Researcher: A glutamate at the start of a helix meets all three heavy-chain loops of an antibody Fv in this model. The target is the protein with UniProt accession P14714, or one domain of it.

Target sequence: YLRHEVKDPEKAISFLQDLLHSSGLSEDQKRLLRTSVLCREQLAKVISDSDIEGIEEGYVELDCSEFGLQESLEAVVKQVMELSIERKVQISCDYPQEVSSMRLYGDNLRLQQILSETLLSSIRFTPALRGLCVSFKVIARIEAIGKRMKRVELEFRIIHPAPGLPEDLVREMFQPLRKGTSREGLGLHITQKLVKLMERGTLRYLRESEMSAFVILTEFPLI

Starting Fv: VH: QVQLVQSGAEVKKPGASVKVSCKASGYTFISYGMHWVRQAPGQGLEWMGWISPYSGNTNYAQKVQGRVTMTADTSTSTAYMDLRSLRSDDTAVYYCARSDYYRGMDVWGQGTTVTVSS VL: DIVMTQTPLSLSVTPGQPASISCKSSQSLLHSDGNTYLYWYLQKPGQPPQLLIYEVSNRFSGVPDRFSGSGSGTDFTLKISRVEAEDVGIYYCMQGTHKPSTFGQGTKVEIK

Predicted starting complex, target first:
């Protein structure tokens, strides 16, 4: 409730601040604008704390709707593309053919959030300057429940060169939040909790001799 | 080739301090944690603490809390363990060992003998 | 601190015979993430310790399949199906679930 109402005013404030910055301002107007920016930052912090608390305790409800899986995966890749280019890390995608026609019922935005965060972390911890690759693989297993109902189990694998993430970052992902958690650790911890909210959701981080990987399982009704 | 090479043996008097180094090679230093484990003569292994070379965060065993400082220098890929206010029961072989979250301490240094005697 | 209790503290084994080492923790080693961080190390004479088993039952790279780990909760076991001369040394269990990490007392394995 509070989160929803506050987010809408934040967007409005941000838009107005952008308009004011593009105009010629007096020094008094500049001081007012700086104060407005500080208030917006404080408000965003309150929203973020409320989202984190709800996610940590498992009170957040998923906002489910119909969505296309291919469109969601493409959006995820677009969201991480700037970092991929900056770090000179290629993203290799491997989806089954049927992904292009899959329509699912679930929380599209939270799925994108989960996949984007794991991809971003994989890119961050892949050495630059070596033409290295992050692999984004999807495995789909369709299960019919009678003749009218179908479900799909999705396994997302986000694979990057060994050794991957620092140990304490992996530890922060799975342990309860506390003061001093890194920004990267906070993002991954939230992701882990969001995966647990998904139907049959699990997240693991695996280290192998040549590569490390996020492995994310979740299940959706297939429409 | 993954390797941890520790500094040489030390002889100290009670009340002094010792700083043991652990030089890592053959792997990405910041991606693994570093543990310190000691072994008194004829005794078992005793965990002393852990450091993340990535963040600098540390966790120390209660028995040595307040007397130990663990550090890591990412530019030289070297971990250090500084033990102060030495007592005769600190006489031990001190090991560094790298770890990841799942597999534990998979590579160990050769050990550094620290002898505390008057 | 979590107390790790090994039994026996010493074993004399005829070559080719099985050996079994018990490790009991003072609290459950099941972590909130669903994993059990229970490890076995071998320290051969004059050498640093080496990892044998991680997460109860997983053999580390290069460890022969005659070594096996099992257990759950507070009770864990390391088995050697056929003891060889190279298996001589002191075996330690260790827990990584609770801070601080703690070792068992060690079990010395010798050949008769």
């Amino acid at each position: 409730y509070l989160r929803h109402e506050v987010k809408d005013p934040e967007k409005a404030i941000s838009f107005l601040q952008d308009l004011l910055h593009s105009s010629g301002l007096s020094e008094d107007q500049k001081r007012l604008l700086r104060t407005s920016v500080l208030c917006r930052e404080q408000l965003a912090k309150v929203i973020s704390d409320s989202d984190i608390e709800g996610i940590e305790e498992g009170y957040v409800e998923l906002d489910c709707s119909e969505f296309g899986l291919q469109e969601s995966l493409e959006a995820v890749v677009k969201q991480v593309m700037e970092l991929s280019i900056e770090r000179k890390v290629q993203i290799s995608c491997d989806y089954p053919q049927e992904v292009s026609s899959m329509r699912l019922y679930g929380d599209n935005l939270r799925l994108q959030q989960i996949l984007s965060e794991t991809l971003l972390s994989s890119i961050r911890f892949t050495p630059a300057l070596r033409g290295l690759c992050v692999s984004f693989k999807v495995i789909a297993r369709i299960e019919a429940i009678g003749k009218r109902m179908k479900r799909v189990e999705l396994e997302f694998r986000i694979i990057h060169p060994a050794p991957g993430l620092p140990e304490d970052l992996v530890r922060e992902m799975f342990q309860p939040l506390r003061k001093g958690t890194s920004r990267e650790g906070l993002g991954l911890h939230i992701t882990q909790k969001l995966v647990k909210l998904m139907e049959r959701g699990t997240l693991r981080y695996l280290r192998e001799s040549e590569m490390s990987a996020f492995v994310i399982l979740t299940e959706f009704p297939l429409i | 080739q993954v390797q941890l090479v520790q500094s040489g043996a030390e002889v100290k008097k009670p009340g002094a301090s010792v700083k043991v180094s652990c030089k890592a090679s053959g792997y990405t230093f910041i991606s693994y944690g570093m543990h310190w484990v000691r072994q008194a003569p004829g005794q078992g292994l005793e965990w002393m603490g852990w450091i993340s070379p990535y963040s600098g965060n540390t966790n120390y065993a209660q028995k040595v809390q307040g007397r130990v400082t663990m550090t890591a220098d990412t530019s030289t890929s070297t971990a250090y363990m500084d033990l102060r206010s030495l007592r005769s029961d600190d006489t031990a072989v001190y090991y560094c060992a790298r770890s990841d979250y799942y597999r534990g301490m998979d590579v160990w240094g050769q050990g550094t003998t620290v002898t505390v005697s008057s | 601190d979590i107390v790790m209790t090994q039994t026996p503290l010493s074993l004399s084994v005829t070559p080719g015979q099985p050996a079994s080492i018990s490790c009991k923790s003072s609290q459950s080693l099941l972590h909130s993430d669903g994993n059990t961080y229970l490890y076995w190390y071998l320290q051969k004479p004059g050498q640093p310790p080496q990892l044998l088993i991680y997460e109860v039952s997983n053999r580390f790279s290069g460890v022969p399949d005659r070594f096996s780990g099992s257990g759950s909760g507070t009770d864990f076991t390391l088995k050697i199906s056929r003891v060889e001369a190279e298996d001589v040394g002191i075996y330690y269990c260790m827990q990584g679930t609770h801070k601080p990490s703690t070792f068992g007392q060690g079990t010395k394995v010798e050949i008769k």

How does the antibody sit?

Modeller: Every structure and binding effect here comes from computation, and none from measurement. Numbering runs sequentially along each chain. That glutamate is target E167, which hydrogen-bonds with heavy-chain S31, G33, W50 and S99. Nearby, heavy-chain Y101 lies against target V170, R171 and F174. Each mutant is compared with the template, the best design so far.

Researcher: What does light-chain E55R do?

Modeller: E55, in CDR-L2, has no stable target contact in the starting design. The mutant ranks far lower and has no reliable pose, so E55 stays. The starting contacts don't explain this, though an added positive charge may be unwelcome at a site rich in arginines.

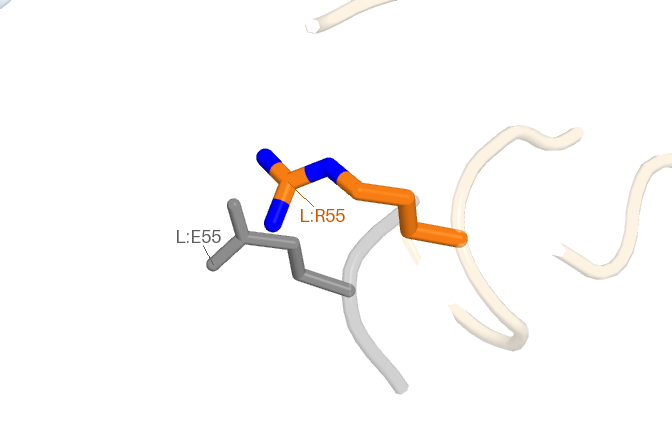
Light-chain E55R, with the old side chain gray and the new one orange; target residues, blue in close-ups, are too distant to appear here. Dashes in these pictures mark polar contacts in a single prediction; some don't hold up in repeat predictions, and the text doesn't count them.

Researcher: And light-chain K99W?

Modeller: K99, in CDR-L3, sits near target R178, another positive charge. This mutant ranks higher and becomes the template. W99 rests against target R171, so the substitution probably both relieves repulsion and gives that arginine a broad ring to lie on. Heavy-chain contacts shift too: W50 gains target R171, Y54 gains target L169, and N57 hydrogen-bonds to target D168, while Y32 and D100 lose their packing against target P163 and R207, respectively.

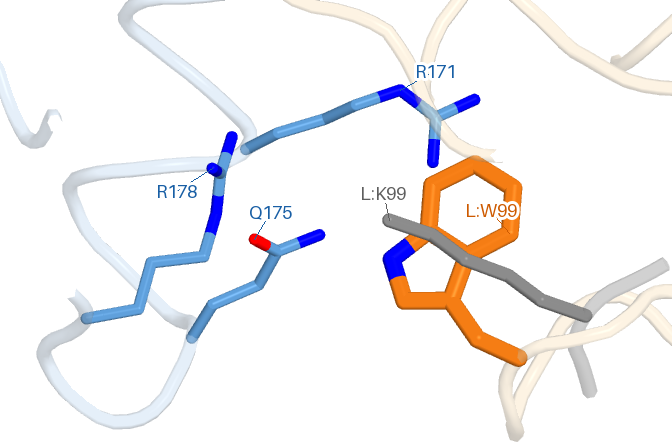
Light-chain K99W with target R171, Q175 and R178.

Researcher: What about light-chain D33V?

Modeller: D33, in CDR-L1, lies against target F174. Valine ranks far lower, and the template is unchanged. No trustworthy pose emerges. Despite the neighbouring aromatic ring, this position may need something polar or charged.

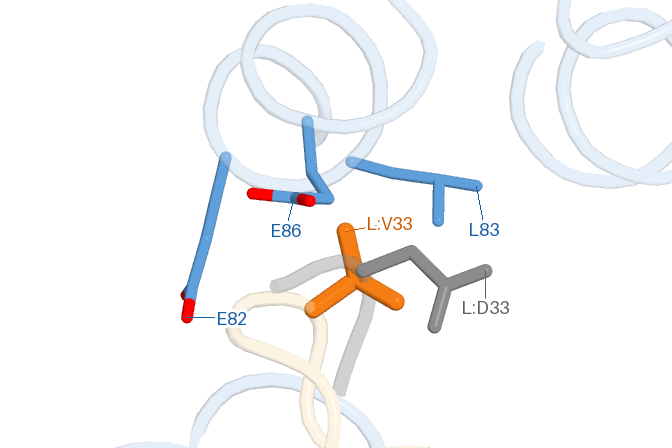
Light-chain D33V, with the old binder overlaid on the new pose, beside target E82, L83 and E86.

Researcher: How does light-chain D33M compare?

Modeller: It replaces the same aspartate beside target F174, and it also ranks far below the template. Its placement is uncertain. Methionine is flexible and unbranched, so valine's shape alone is unlikely to explain the pattern.

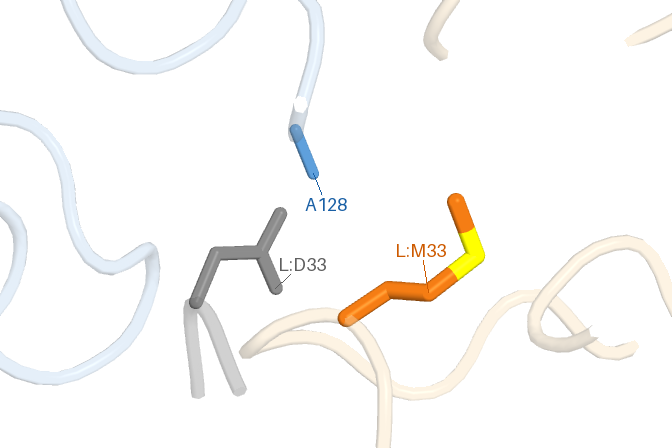
Light-chain D33M, with the old binder overlaid on the new pose, beside target A128.

Researcher: And light-chain D33Q?

Modeller: Here a neutral amide replaces the acid next to target F174. The mutant ranks far lower and is set aside, again without a dependable pose. Polarity alone seems insufficient: all three replacements remove a negative charge.

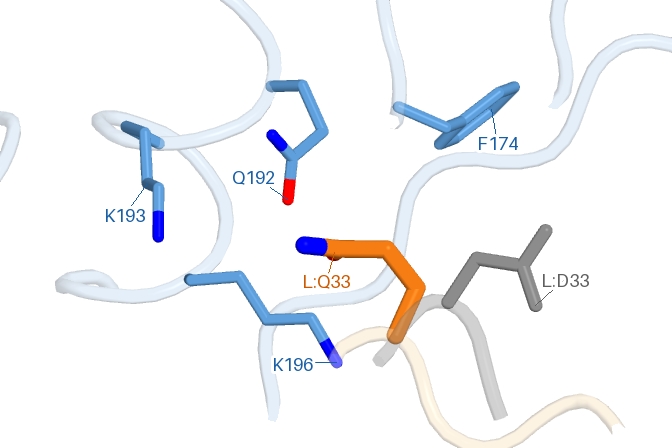
Light-chain D33Q with target F174, Q192, K193 and K196.

Researcher: What happens with light-chain D33E?

Modeller: The side chain touching target F174 grows by one carbon. This ranks higher, and E33 joins W99 in the template. It still lies against F174. Glutamate and glutamine are nearly the same size, so their contrast points to charge. The longer acid may better approach target K196, though that is an inference and no salt bridge is seen.

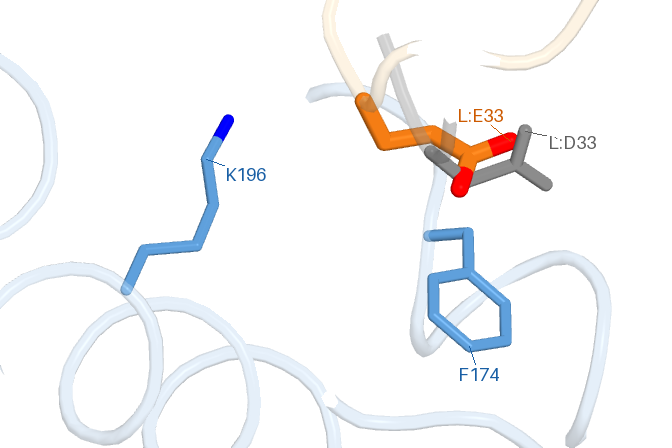
Light-chain D33E with target F174 and K196.

Researcher: What about heavy-chain I30S together with Y54L?

Modeller: I30, in CDR-H1, only grazes target P166, while Y54, in CDR-H2, covers target F125, P166 and L169. The pair ranks far lower and is dropped. The model cannot place it with confidence. Losing the ring over that hydrophobic patch is a plausible cause, but the two effects cannot be separated.

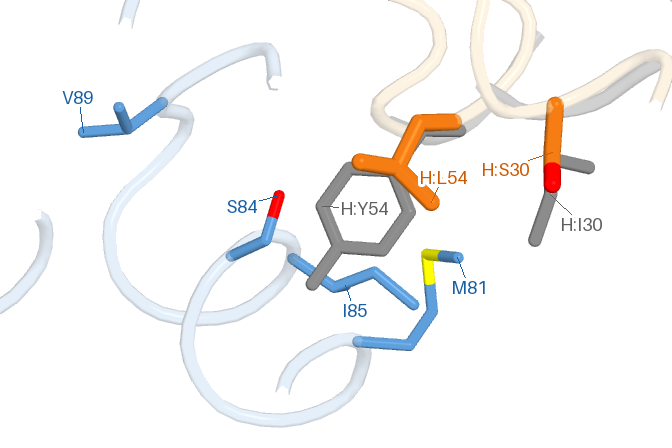
Heavy-chain Y54L and I30S, with the old binder overlaid on the new pose, beside target M81, S84, I85 and V89.

Researcher: And heavy-chain I30Y with D100N?

Modeller: I30 has that glancing contact with target P166, and D100, in CDR-H3, forms a salt bridge with target R207. Together the substitutions rank far lower, so neither is kept. The pose is unresolved. Asparagine cannot supply the bridge's charge, and tyrosine might crowd the interface edge; either or both could be responsible.

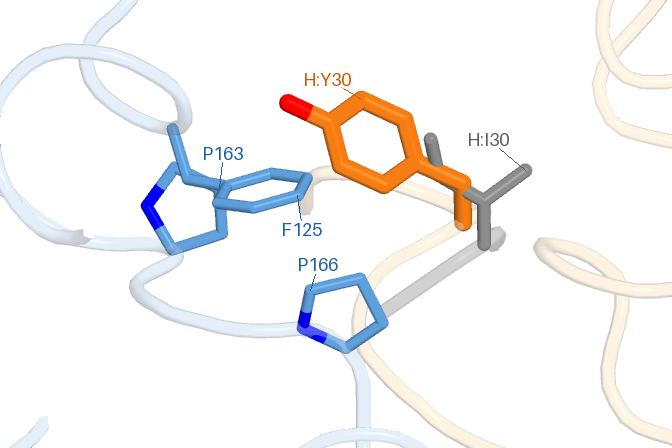
Heavy-chain I30Y with target F125, P163 and P166.

Researcher: What does heavy-chain S99M do?

Modeller: S99, in CDR-H3, hydrogen-bonds to target E167. With methionine the design ranks far lower, so serine stays. There is no reliable pose to inspect, but a longer, nonpolar side chain would likely forfeit that bond and crowd the glutamate.

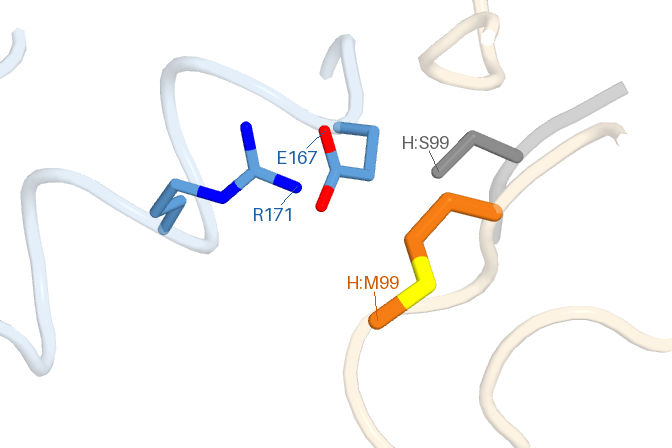
Heavy-chain S99M with target E167 and R171.

Researcher: How about heavy-chain I30T with light-chain S101Y?

Modeller: Heavy-chain I30 brushes target P166, and light-chain S101, in CDR-L3, makes no consistent contact. This mutant ranks higher, and both substitutions enter the template. T30 still only brushes P166, whereas the new tyrosine hydrogen-bonds to target R171. Heavy-chain S52 loses its hydrogen bond to target D168. The tyrosine's reach could explain the gain, but neither substitution appears alone, so the credit belongs to the pair.

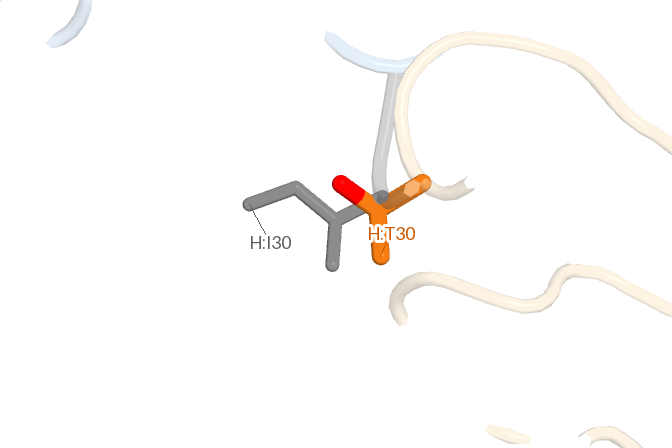
Heavy-chain I30T, with no target residue near enough to draw.

Researcher: And heavy-chain S99H?

Modeller: This again replaces the serine bonded to target E167. It ranks far lower and is not carried forward. Yet histidine keeps that hydrogen bond, heavy-chain S52 regains its bond to target D168, and light-chain H31 meets target Q175. The contacts don't explain the drop. Taken with methionine, it suggests that only a small side chain fits comfortably here.

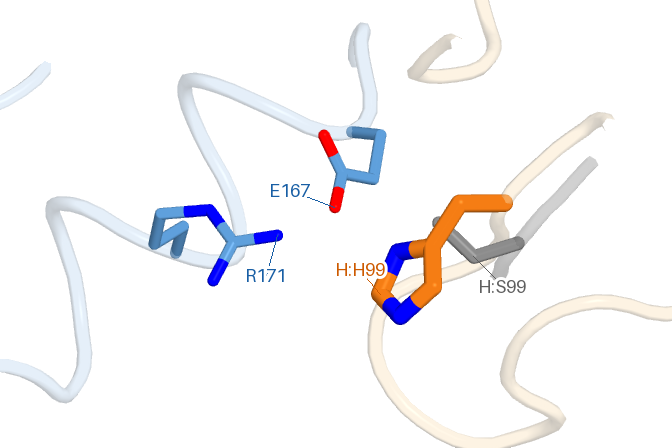
Heavy-chain S99H with target E167 and R171.

Researcher: What happens with heavy-chain Y102D?

Modeller: In the template, this CDR-H3 tyrosine lies across target F174, R204 and Y205 and hydrogen-bonds to the Y205 backbone. The ranking is about level, and the template keeps tyrosine. D102 only skims Y205. Light-chain E55 loses a salt bridge that it makes to target R204 in the template, and heavy-chain Y54 loses target L169. In exchange, heavy-chain D100 settles against target R207, while target Q175 gains a hydrogen bond from heavy-chain Y101 and packing from light-chain H31. These gains may offset the losses.

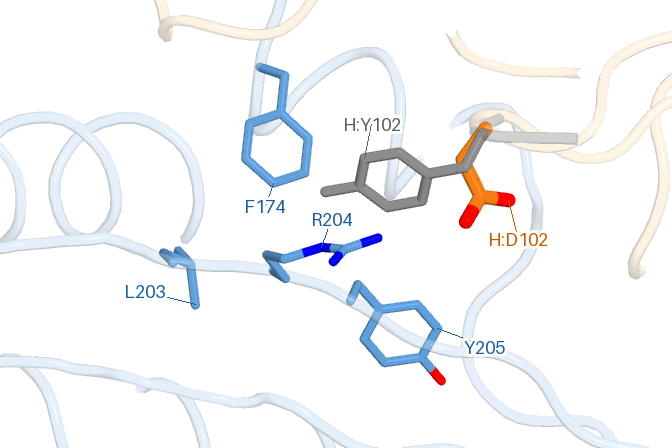
Heavy-chain Y102D with target F174, L203, R204 and Y205.

Researcher: And its neighbour, heavy-chain Y101I?

Modeller: That CDR-H3 tyrosine rests on target V170, R171 and F174. Isoleucine ranks far lower, leaving the template as it is. No convincing pose forms. A short, branched side chain probably cannot span this helix face as the ring does.

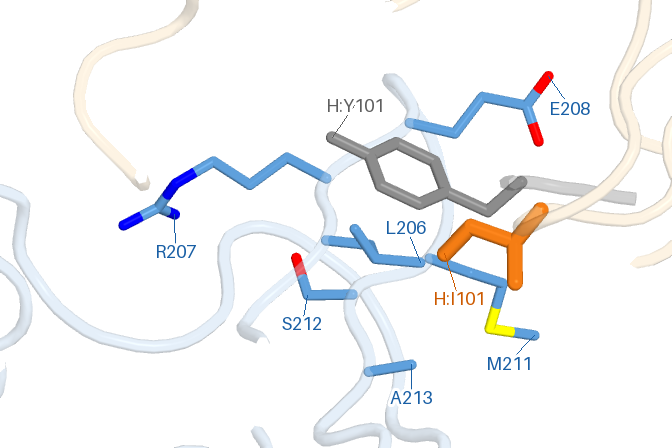
Heavy-chain Y101I, with the old binder overlaid on the new pose, beside target L206, R207, E208 and M211.

Researcher: What about heavy-chain Y54E?

Modeller: Y54 covers target F125, P166 and L169. The mutant ranks far lower, and tyrosine is retained. Its pose is uncertain, but a charged carboxylate is presumably a poor match for that hydrophobic patch.

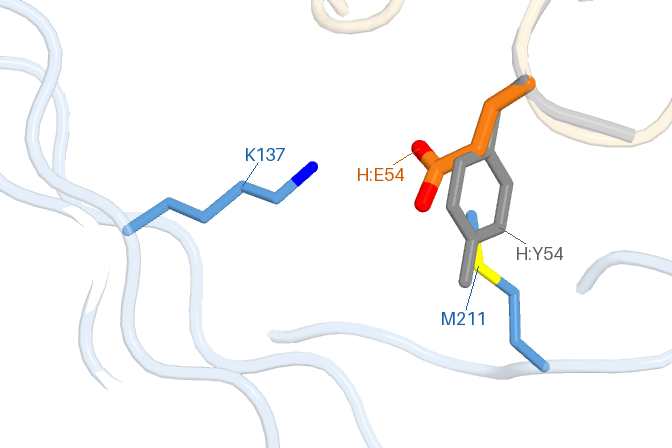
Heavy-chain Y54E, with the old binder overlaid on the new pose, beside target K137 and M211.

Researcher: Which design ranks highest overall?

Modeller: The one carrying heavy-chain I30T and light-chain D33E, K99W and S101Y. It ranks far higher than the start, and its interface is predicted with confidence.

Its sequence: VH: QVQLVQSGAEVKKPGASVKVSCKASGYTFTSYGMHWVRQAPGQGLEWMGWISPYSGNTNYAQKVQGRVTMTADTSTSTAYMDLRSLRSDDTAVYYCARSDYYRGMDVWGQGTTVTVSS VL: DIVMTQTPLSLSVTPGQPASISCKSSQSLLHSEGNTYLYWYLQKPGQPPQLLIYEVSNRFSGVPDRFSGSGSGTDFTLKISRVEAEDVGIYYCMQGTHWPYTFGQGTKVEIK

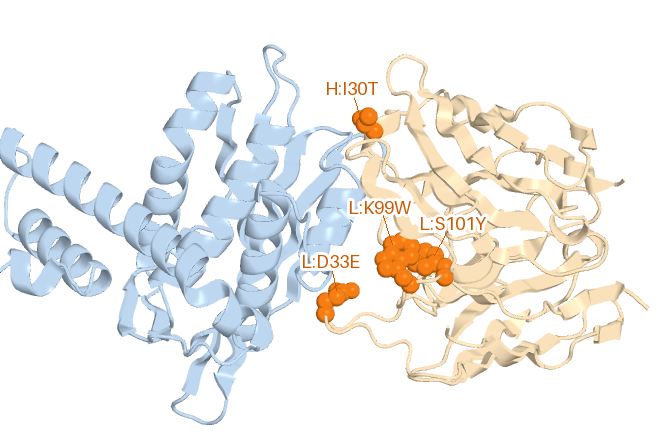
The whole final complex, with the target pale blue, the binder pale orange and side chains that differ from the start as orange spheres.

Researcher: So what does this target want from a binder?

Modeller: The predictions favor aromatic rings around a polar centre. Heavy-chain Y54 covers target F125, P166 and L169, and heavy-chain Y101 covers target V170, R171 and F174. Between them, target E167 takes hydrogen bonds from heavy-chain W50 and a small S99, and target D168 from heavy-chain S55 and N57. Target R171 suits light-chain W99 and perhaps light-chain Y101, which is only assessed alongside heavy-chain T30.

They also favor acids at the rim: light-chain E33 beside target F174, light-chain E55 facing target R204 and, less certainly, heavy-chain D100 facing target R207. Heavy-chain position 102 accepts either tyrosine or aspartate. For predicted binding, avoid lysine at light-chain 99, arginine at light-chain 55, neutral residues at light-chain 33, bulk at heavy-chain 99, and loss of the ring at heavy-chain 54 or 101.